# A helical minibinder against an Rrf2 family regulator

The binder covers the N-terminal stretch of its target and a neighboring patch of helices and loop, a surface that mixes aromatic and charged side chains. The target is an Rrf2 family transcriptional regulator from the Cyanobacteriota/Melainabacteria group, and the binder has 71 residues in three helices.

Target: MKITFKGDYALKAVLDLAMYYDKPQSVDEISKRQDIPYKFLEQILLQLKKGRFVKSLRGRNGGYVLAHKPAQITLGQIVRFVDGPVEPISCAFAAKPSPCNYSGNCVLREVFCDIGKMIAEKVDNITFENLKERQKKNIAKTKKYLDYSI

Starting binder: DSEEDELIDEVWDLMDEVMYMPRENMSDEDYDEFEYLLSRLKHYYDDDEWIELAKRLRRFMKAILARARNQ

Every structure and effect here comes from comparing computed models, and none is measured. Each variant is made from the incumbent, the best design so far, and compared with it. Mutations are always in the binder, and target residues are labeled as such.

## The helices and the target's aromatic patch

I8Y/Y20V/K42R/W50L alters I8 and W50, both against target F40, along with Y20, on target K2 and I3, and K42, salt-bridged to target D35. Predicted binding is greatly reduced. No reliable complex emerges, so the cause cannot be located.

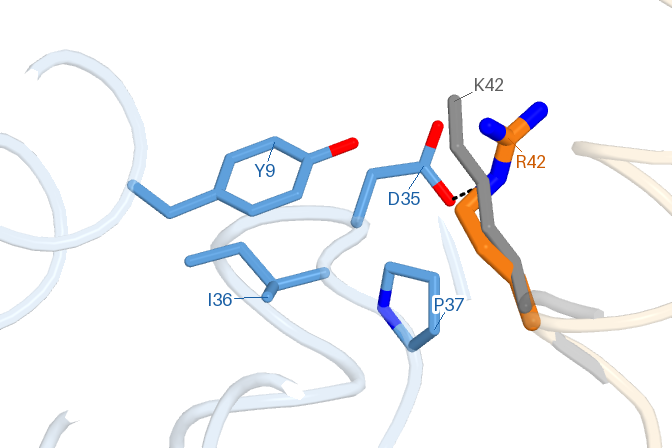
K42R near target D35, I36 and P37, with the old side chain gray, the new one orange and target residues blue. Here and below, any dashes link polar atoms that lie close in one sampled model; a bond that most other predictions lack is treated as absent in the text.

In M19I/Y20R/L41D, the original M19 lies on target T4 and F5, Y20 hydrogen-bonds to the target I3 backbone, and L41 touches target P37. The combination is computed to be strongly unfavorable, with uncertain docking. Putting a charge beside proline's nonpolar ring may contribute.

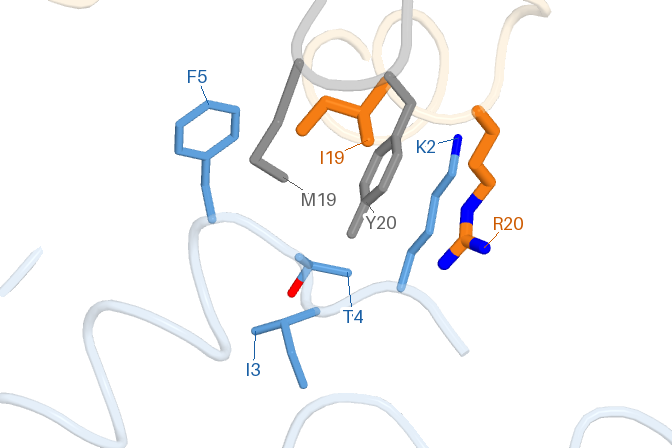
M19I and Y20R beside target K2, I3, T4 and F5.

E4Y/W12V/F34D/L41F replaces E4, paired with target K39, and three hydrophobic residues: W12 spans target F5, K6, Y9, F40 and I44, F34 touches target F5, and L41 meets target P37. Predicted binding falls sharply, and the model cannot settle on a placement. Stripping nonpolar cover from target F5 is one plausible cost.

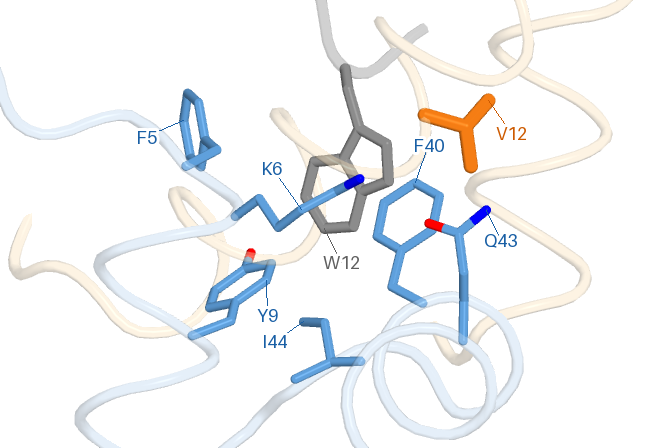
W12V, overlaid on the earlier pose, among target F5, K6, Y9 and F40.

D5M/K42I/D47I changes D5, which grazes target Q43, and the salt-bridge partners of target D35 (K42) and K39 (D47). It is computed to be highly unfavorable and yields no dependable pose. Isoleucine can make neither salt bridge, which may explain the loss.

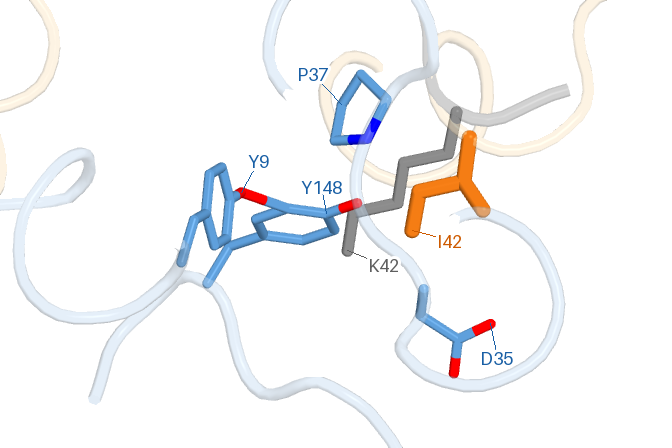
K42I near target Y9, D35 and P37.

W12L/W50F/E52A shrinks W12, which also hydrogen-bonds to target Q43, and W50, on target K39 and F40. E52 has no lasting target contact. Predicted binding is greatly improved, and this becomes the incumbent. L12 touches target Y9 and F40, while F50 keeps its predecessor's partners. I8 gains target K39 and Q43, and the D5 backbone bonds to target Q43, although M19 leaves target T4. Smaller hydrophobic groups may let helix 1 seat better, but no mutation is isolated.

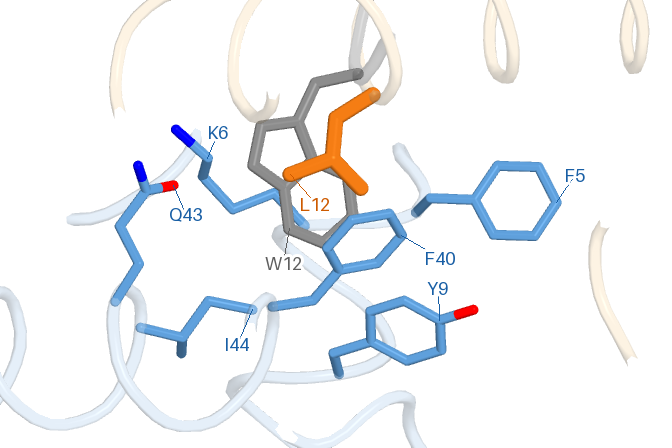
W12L among target F5, Y9, F40 and Q43.

L12A/M15Y/Y44E acts on that leucine, on M15, against target F5 and F40, and on loop residue Y44, against target K39. The result is computed to be very unfavorable. A12 reaches only target K6, Y15 only target F5, and the new helix 1 contacts with target Q43 disappear. Poorer packing around target F40 is a likely factor.

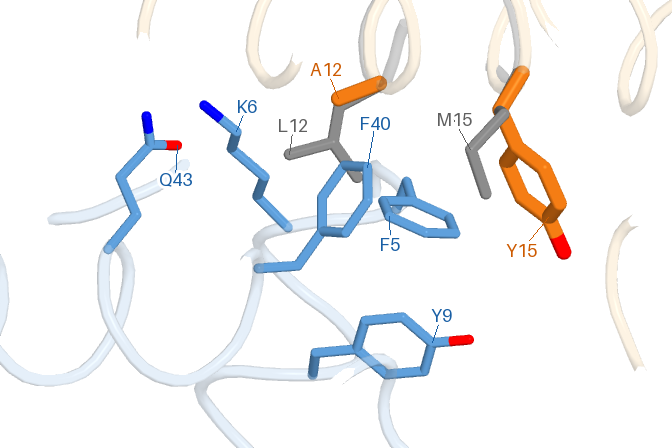
L12A and M15Y facing target F5, K6, Y9 and F40.

D9N/L12F/Y44F/R56E revisits L12 and Y44, and also changes D9, salt-bridged to target K6, and R56, outside the interface. Predicted binding is essentially unchanged, so the incumbent stays. N9 hydrogen-bonds to target K6 and Q43, F12 adds target F5 and K6, and F44 adds target Y38, while the D5 backbone bond is lost. Gains and losses may cancel.

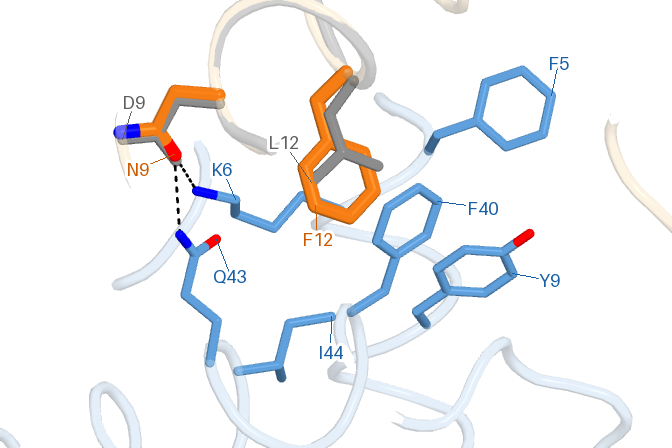
L12F and D9N near target F5, K6, Y9, F40 and Q43.

## Helix 2, the following loop and target D28 to K39

K42H/Y44L/Y45K/L57F replaces K42, on target D35 and P37, and Y44, on target K39. Neither Y45 nor L57 holds a steady contact in the incumbent. Predicted binding is improved, and all four mutations are carried forward. H42 packs along target D35, I36 and P37, with hydrogen bonds to the target backbone at D35 and Y38. K45 pairs with target D28, lies against target Y38 and bonds through its backbone to target K39. L44 only brushes the surface, and F57 stays clear of it. The added polar contacts plausibly outweigh the lost K42 salt bridge.

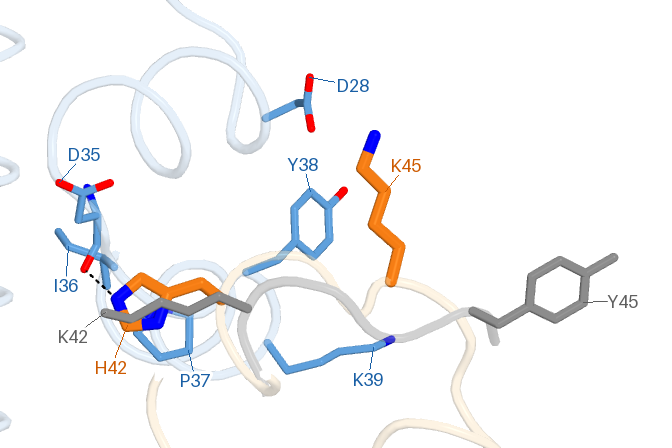
K42H and Y45K along target D28 and D35 to K39.

I8V/H42F/L44Q changes that histidine, the lightly engaged L44, and I8, which contacts target K39, F40 and Q43. A large reduction in binding is predicted. V8 loses target K39. F42 shifts toward target S31 and K32 without the histidine's hydrogen bonds, L41 leaves target P37, and Q44 remains peripheral. Looser packing at both sites could be responsible.

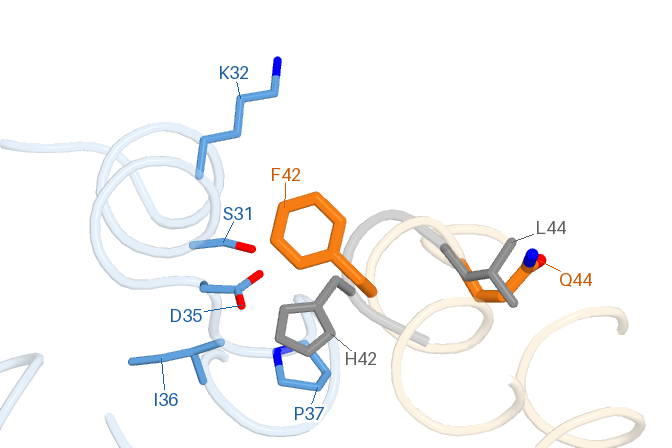
H42F and L44Q with target S31, K32, D35, I36 and P37.

Y20D/L41V/D47Q/F50L involves Y20 at the target's N-terminus, L41 on target P37 and F40, and D47 and F50 at target K39. It is computed to be strongly unfavorable, and its placement is unresolved. Losing two aromatic rings and a salt bridge together may remove too much support.

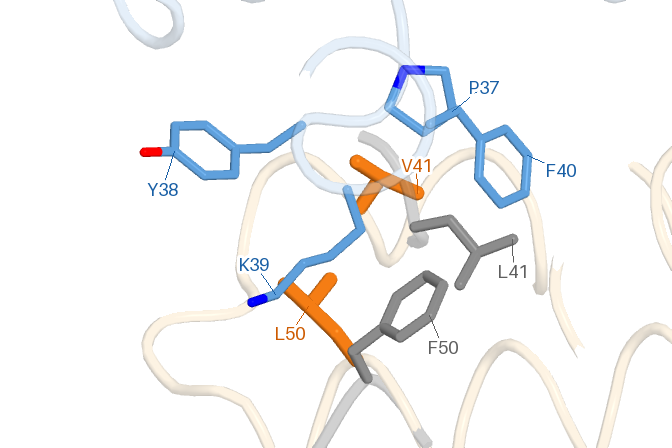
L41V and F50L, overlaid on the earlier pose, near target P37, K39 and F40.

D9L/D16N/L41W alters L41 again, plus D9, bonded to target K6 and Q43, and D16, which touches target T4 and bonds to the target F5 backbone. Predicted binding is much reduced, with no trustworthy complex to inspect. Leucine cannot supply the polar bonds of D9, and tryptophan may crowd target P37.

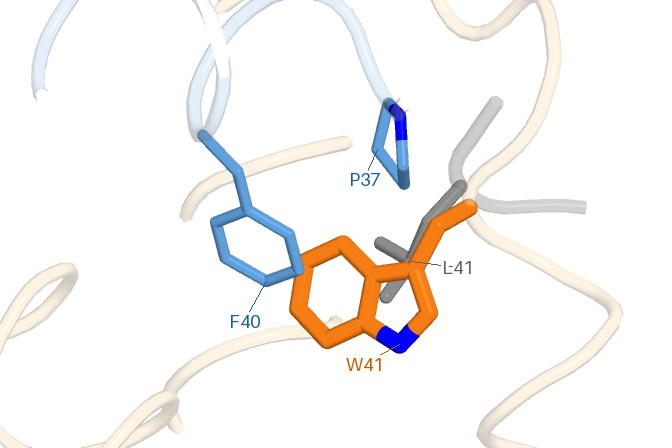
L41W beside target P37 and F40.

M15V/L38R/K45M/D47W replaces M15 on target F5 and F40, L38 at the fringe of target F5, Y9 and P37, and the partners of target D28 (K45) and K39 (D47). The set is computed to be highly unfavorable and gives no clear binding mode. Removing both charge pairs while shortening M15 may be the cause.

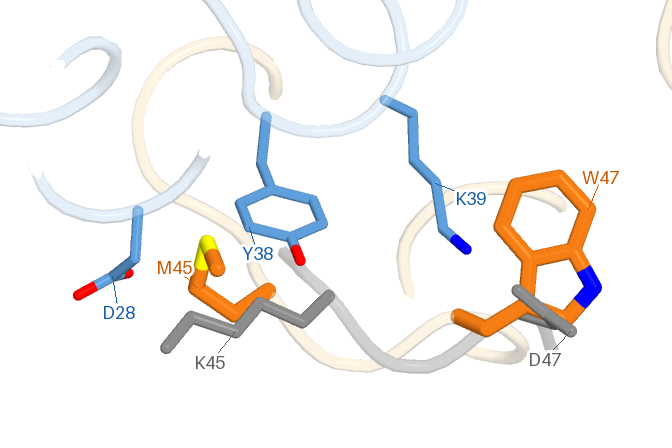
K45M and D47W, overlaid on the earlier pose, near target D28, Y38 and K39.

## The target's N-terminus and the rim of the site

In M19Q/Y20W/L44M/F50V, M19 starts on target F5, Y20 on target K2 and I3, L44 at the rim, and F50 on target K39 and F40. Predicted binding drops steeply. Q19 and M44 keep similar contacts, but W20 exchanges target I3 and its backbone bond for target T4, and V50 loses target F40. These last two changes are the likelier causes.

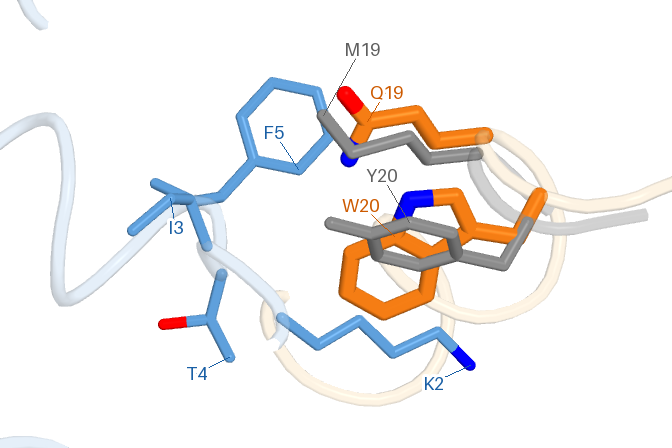
Y20W and M19Q along target K2, I3, T4 and F5.

I8L/L12F/D16N/L41Y changes I8, L12 and L41, which all touch target F40, and D16, at target T4 and F5. This is computed to be very unfavorable. N16 and Y41 keep their partners and F12 adds target F5, but L8 loses target K39, as does the K45 backbone. The contacts do not readily explain so large an effect.

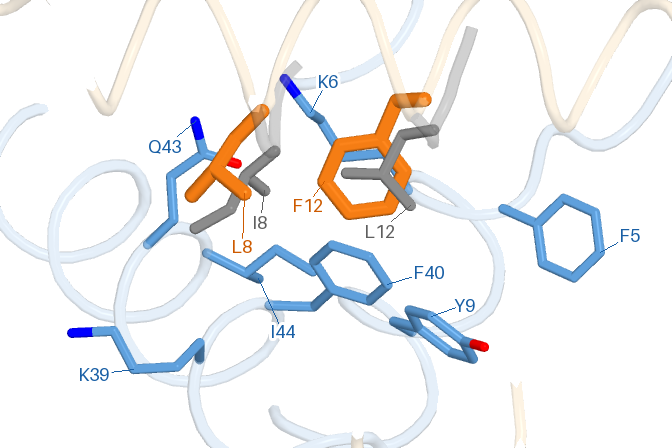
L12F and I8L around target F5, Y9, K39, F40 and Q43.

E4L/M19K/L44F/D48E covers E4, paired with target K39 but near the like-charged target E42, as well as M19 on target F5, peripheral L44 and noncontacting D48. Predicted binding is about the same. K19 keeps target F5 and bonds to the target I3 backbone, and F44 rests on target Y38 and K39. These gains may offset the disengaged L4 and the lost bonds from H42 to target D35 and from K45 to target D28.

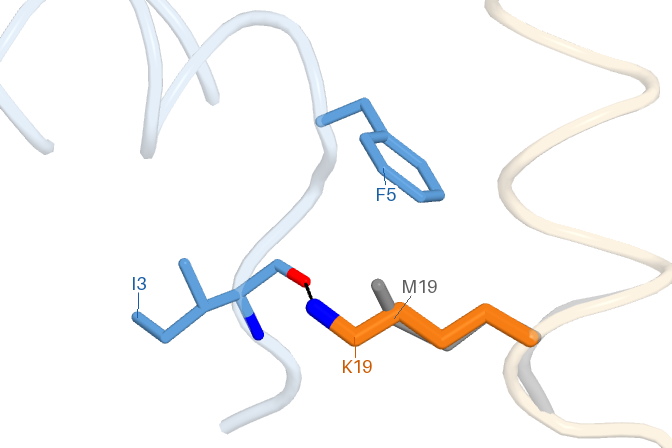
M19K beside target I3 and F5.

E4I/D9N/M19R/H42F returns to E4 and M19, together with D9 at target K6 and Q43 and H42 along target D35 to Y38. The computed effect is neutral. I4 disengages, N9 keeps both partners, and R19 adds a bond to the target I3 backbone. F42 loses target P37 and the bond to target D35 but retains the backbone bond to target Y38. Phenylalanine is evidently tolerable here, so the earlier loss with H42F probably depended on its companions.

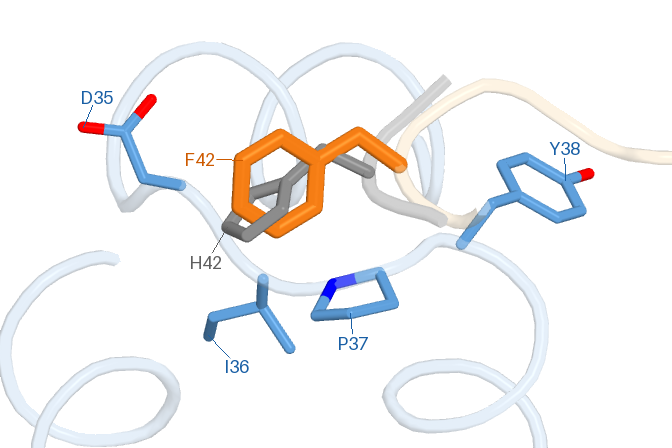
H42F along target D35, I36, P37 and Y38.

E4R/L12Y/D46S/D47S replaces L12, on target K6, Y9 and F40, and three acids near target K39: salt-bridged E4 and D47, and the more distant D46. Predicted binding is severely reduced, and the pose becomes unreliable. Removing the acids and adding arginine probably disfavors approach to that lysine, though Y12 could also fit poorly.

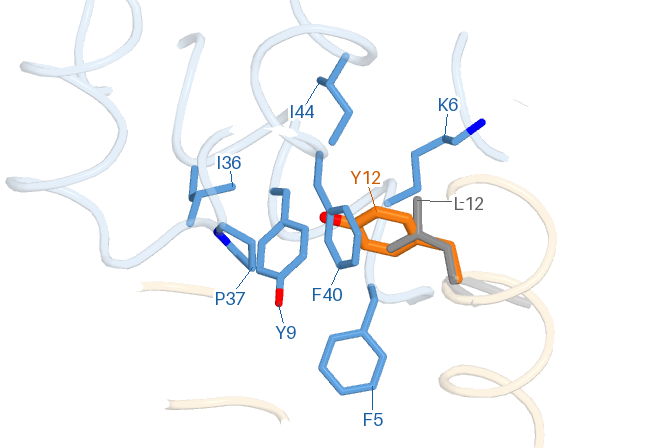
L12Y, overlaid on the earlier pose, among target F5, K6, Y9 and F40.

Y31R/L38F/L44F changes Y31, which has no steady contact, and L38 and L44, which skim the target around P37 and K39. Predicted binding is effectively unchanged. R31 stays unengaged, F38 meets target P37 and F44 meets target K39. This packing may compensate as L12 leaves target K6 and the H42 and K45 bonds to target D35 and D28 lapse.

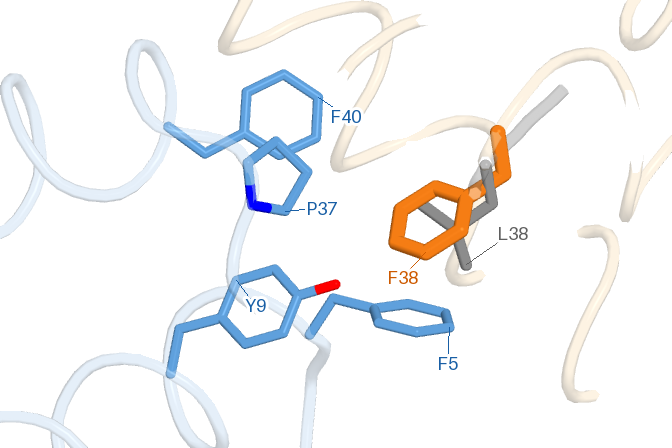
L38F near target F5, Y9, P37 and F40.

## The whole interface

The best design carries W12L/K42H/Y44L/Y45K/W50F/E52A/L57F. Its modelled interface is confident, and its predicted binding is greatly improved over the start.

Best binder: DSEEDELIDEVLDLMDEVMYMPRENMSDEDYDEFEYLLSRLHHLKDDDEFIALAKRFRRFMKAILARARNQ

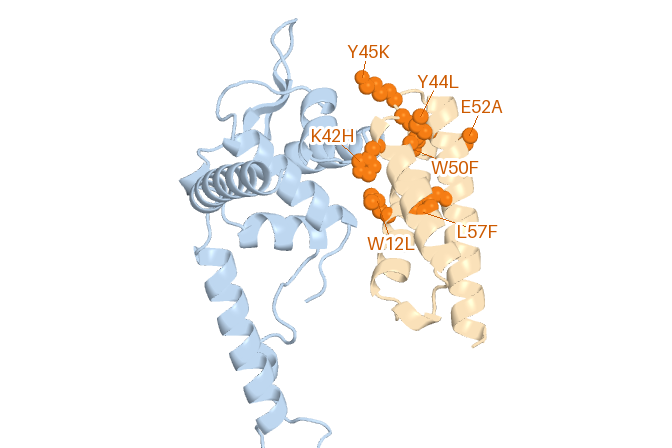
The whole complex, with the target pale blue, the binder pale orange and side chains that differ from the start as orange spheres.

The predictions favor a hydrophobic face over target F5, Y9, P37 and F40, built from binder I8, V11, L12, M15, L41 and F50. Leucine at 12 and phenylalanine at 50 together suit it better than the starting tryptophans appear to. Around this face, they favor D16 and Y20 bonding to the target's N-terminal backbone, aspartate or asparagine at 9 for target K6 and Q43, and acidic D47 for target K39. H42 and K45 extend the interface toward target D35 and D28, although their bonds to those residues seem dispensable when other contacts form.

Binder positions 4, 19 and 44 look more permissive, accepting nonpolar, long basic and aromatic side chains respectively. The predictions argue against very small residues at 12, aliphatic ones at 50, replacing I8, Y20 or L41, and stripping the acids around target K39. Because all mutations came in groups, each preference remains an inference.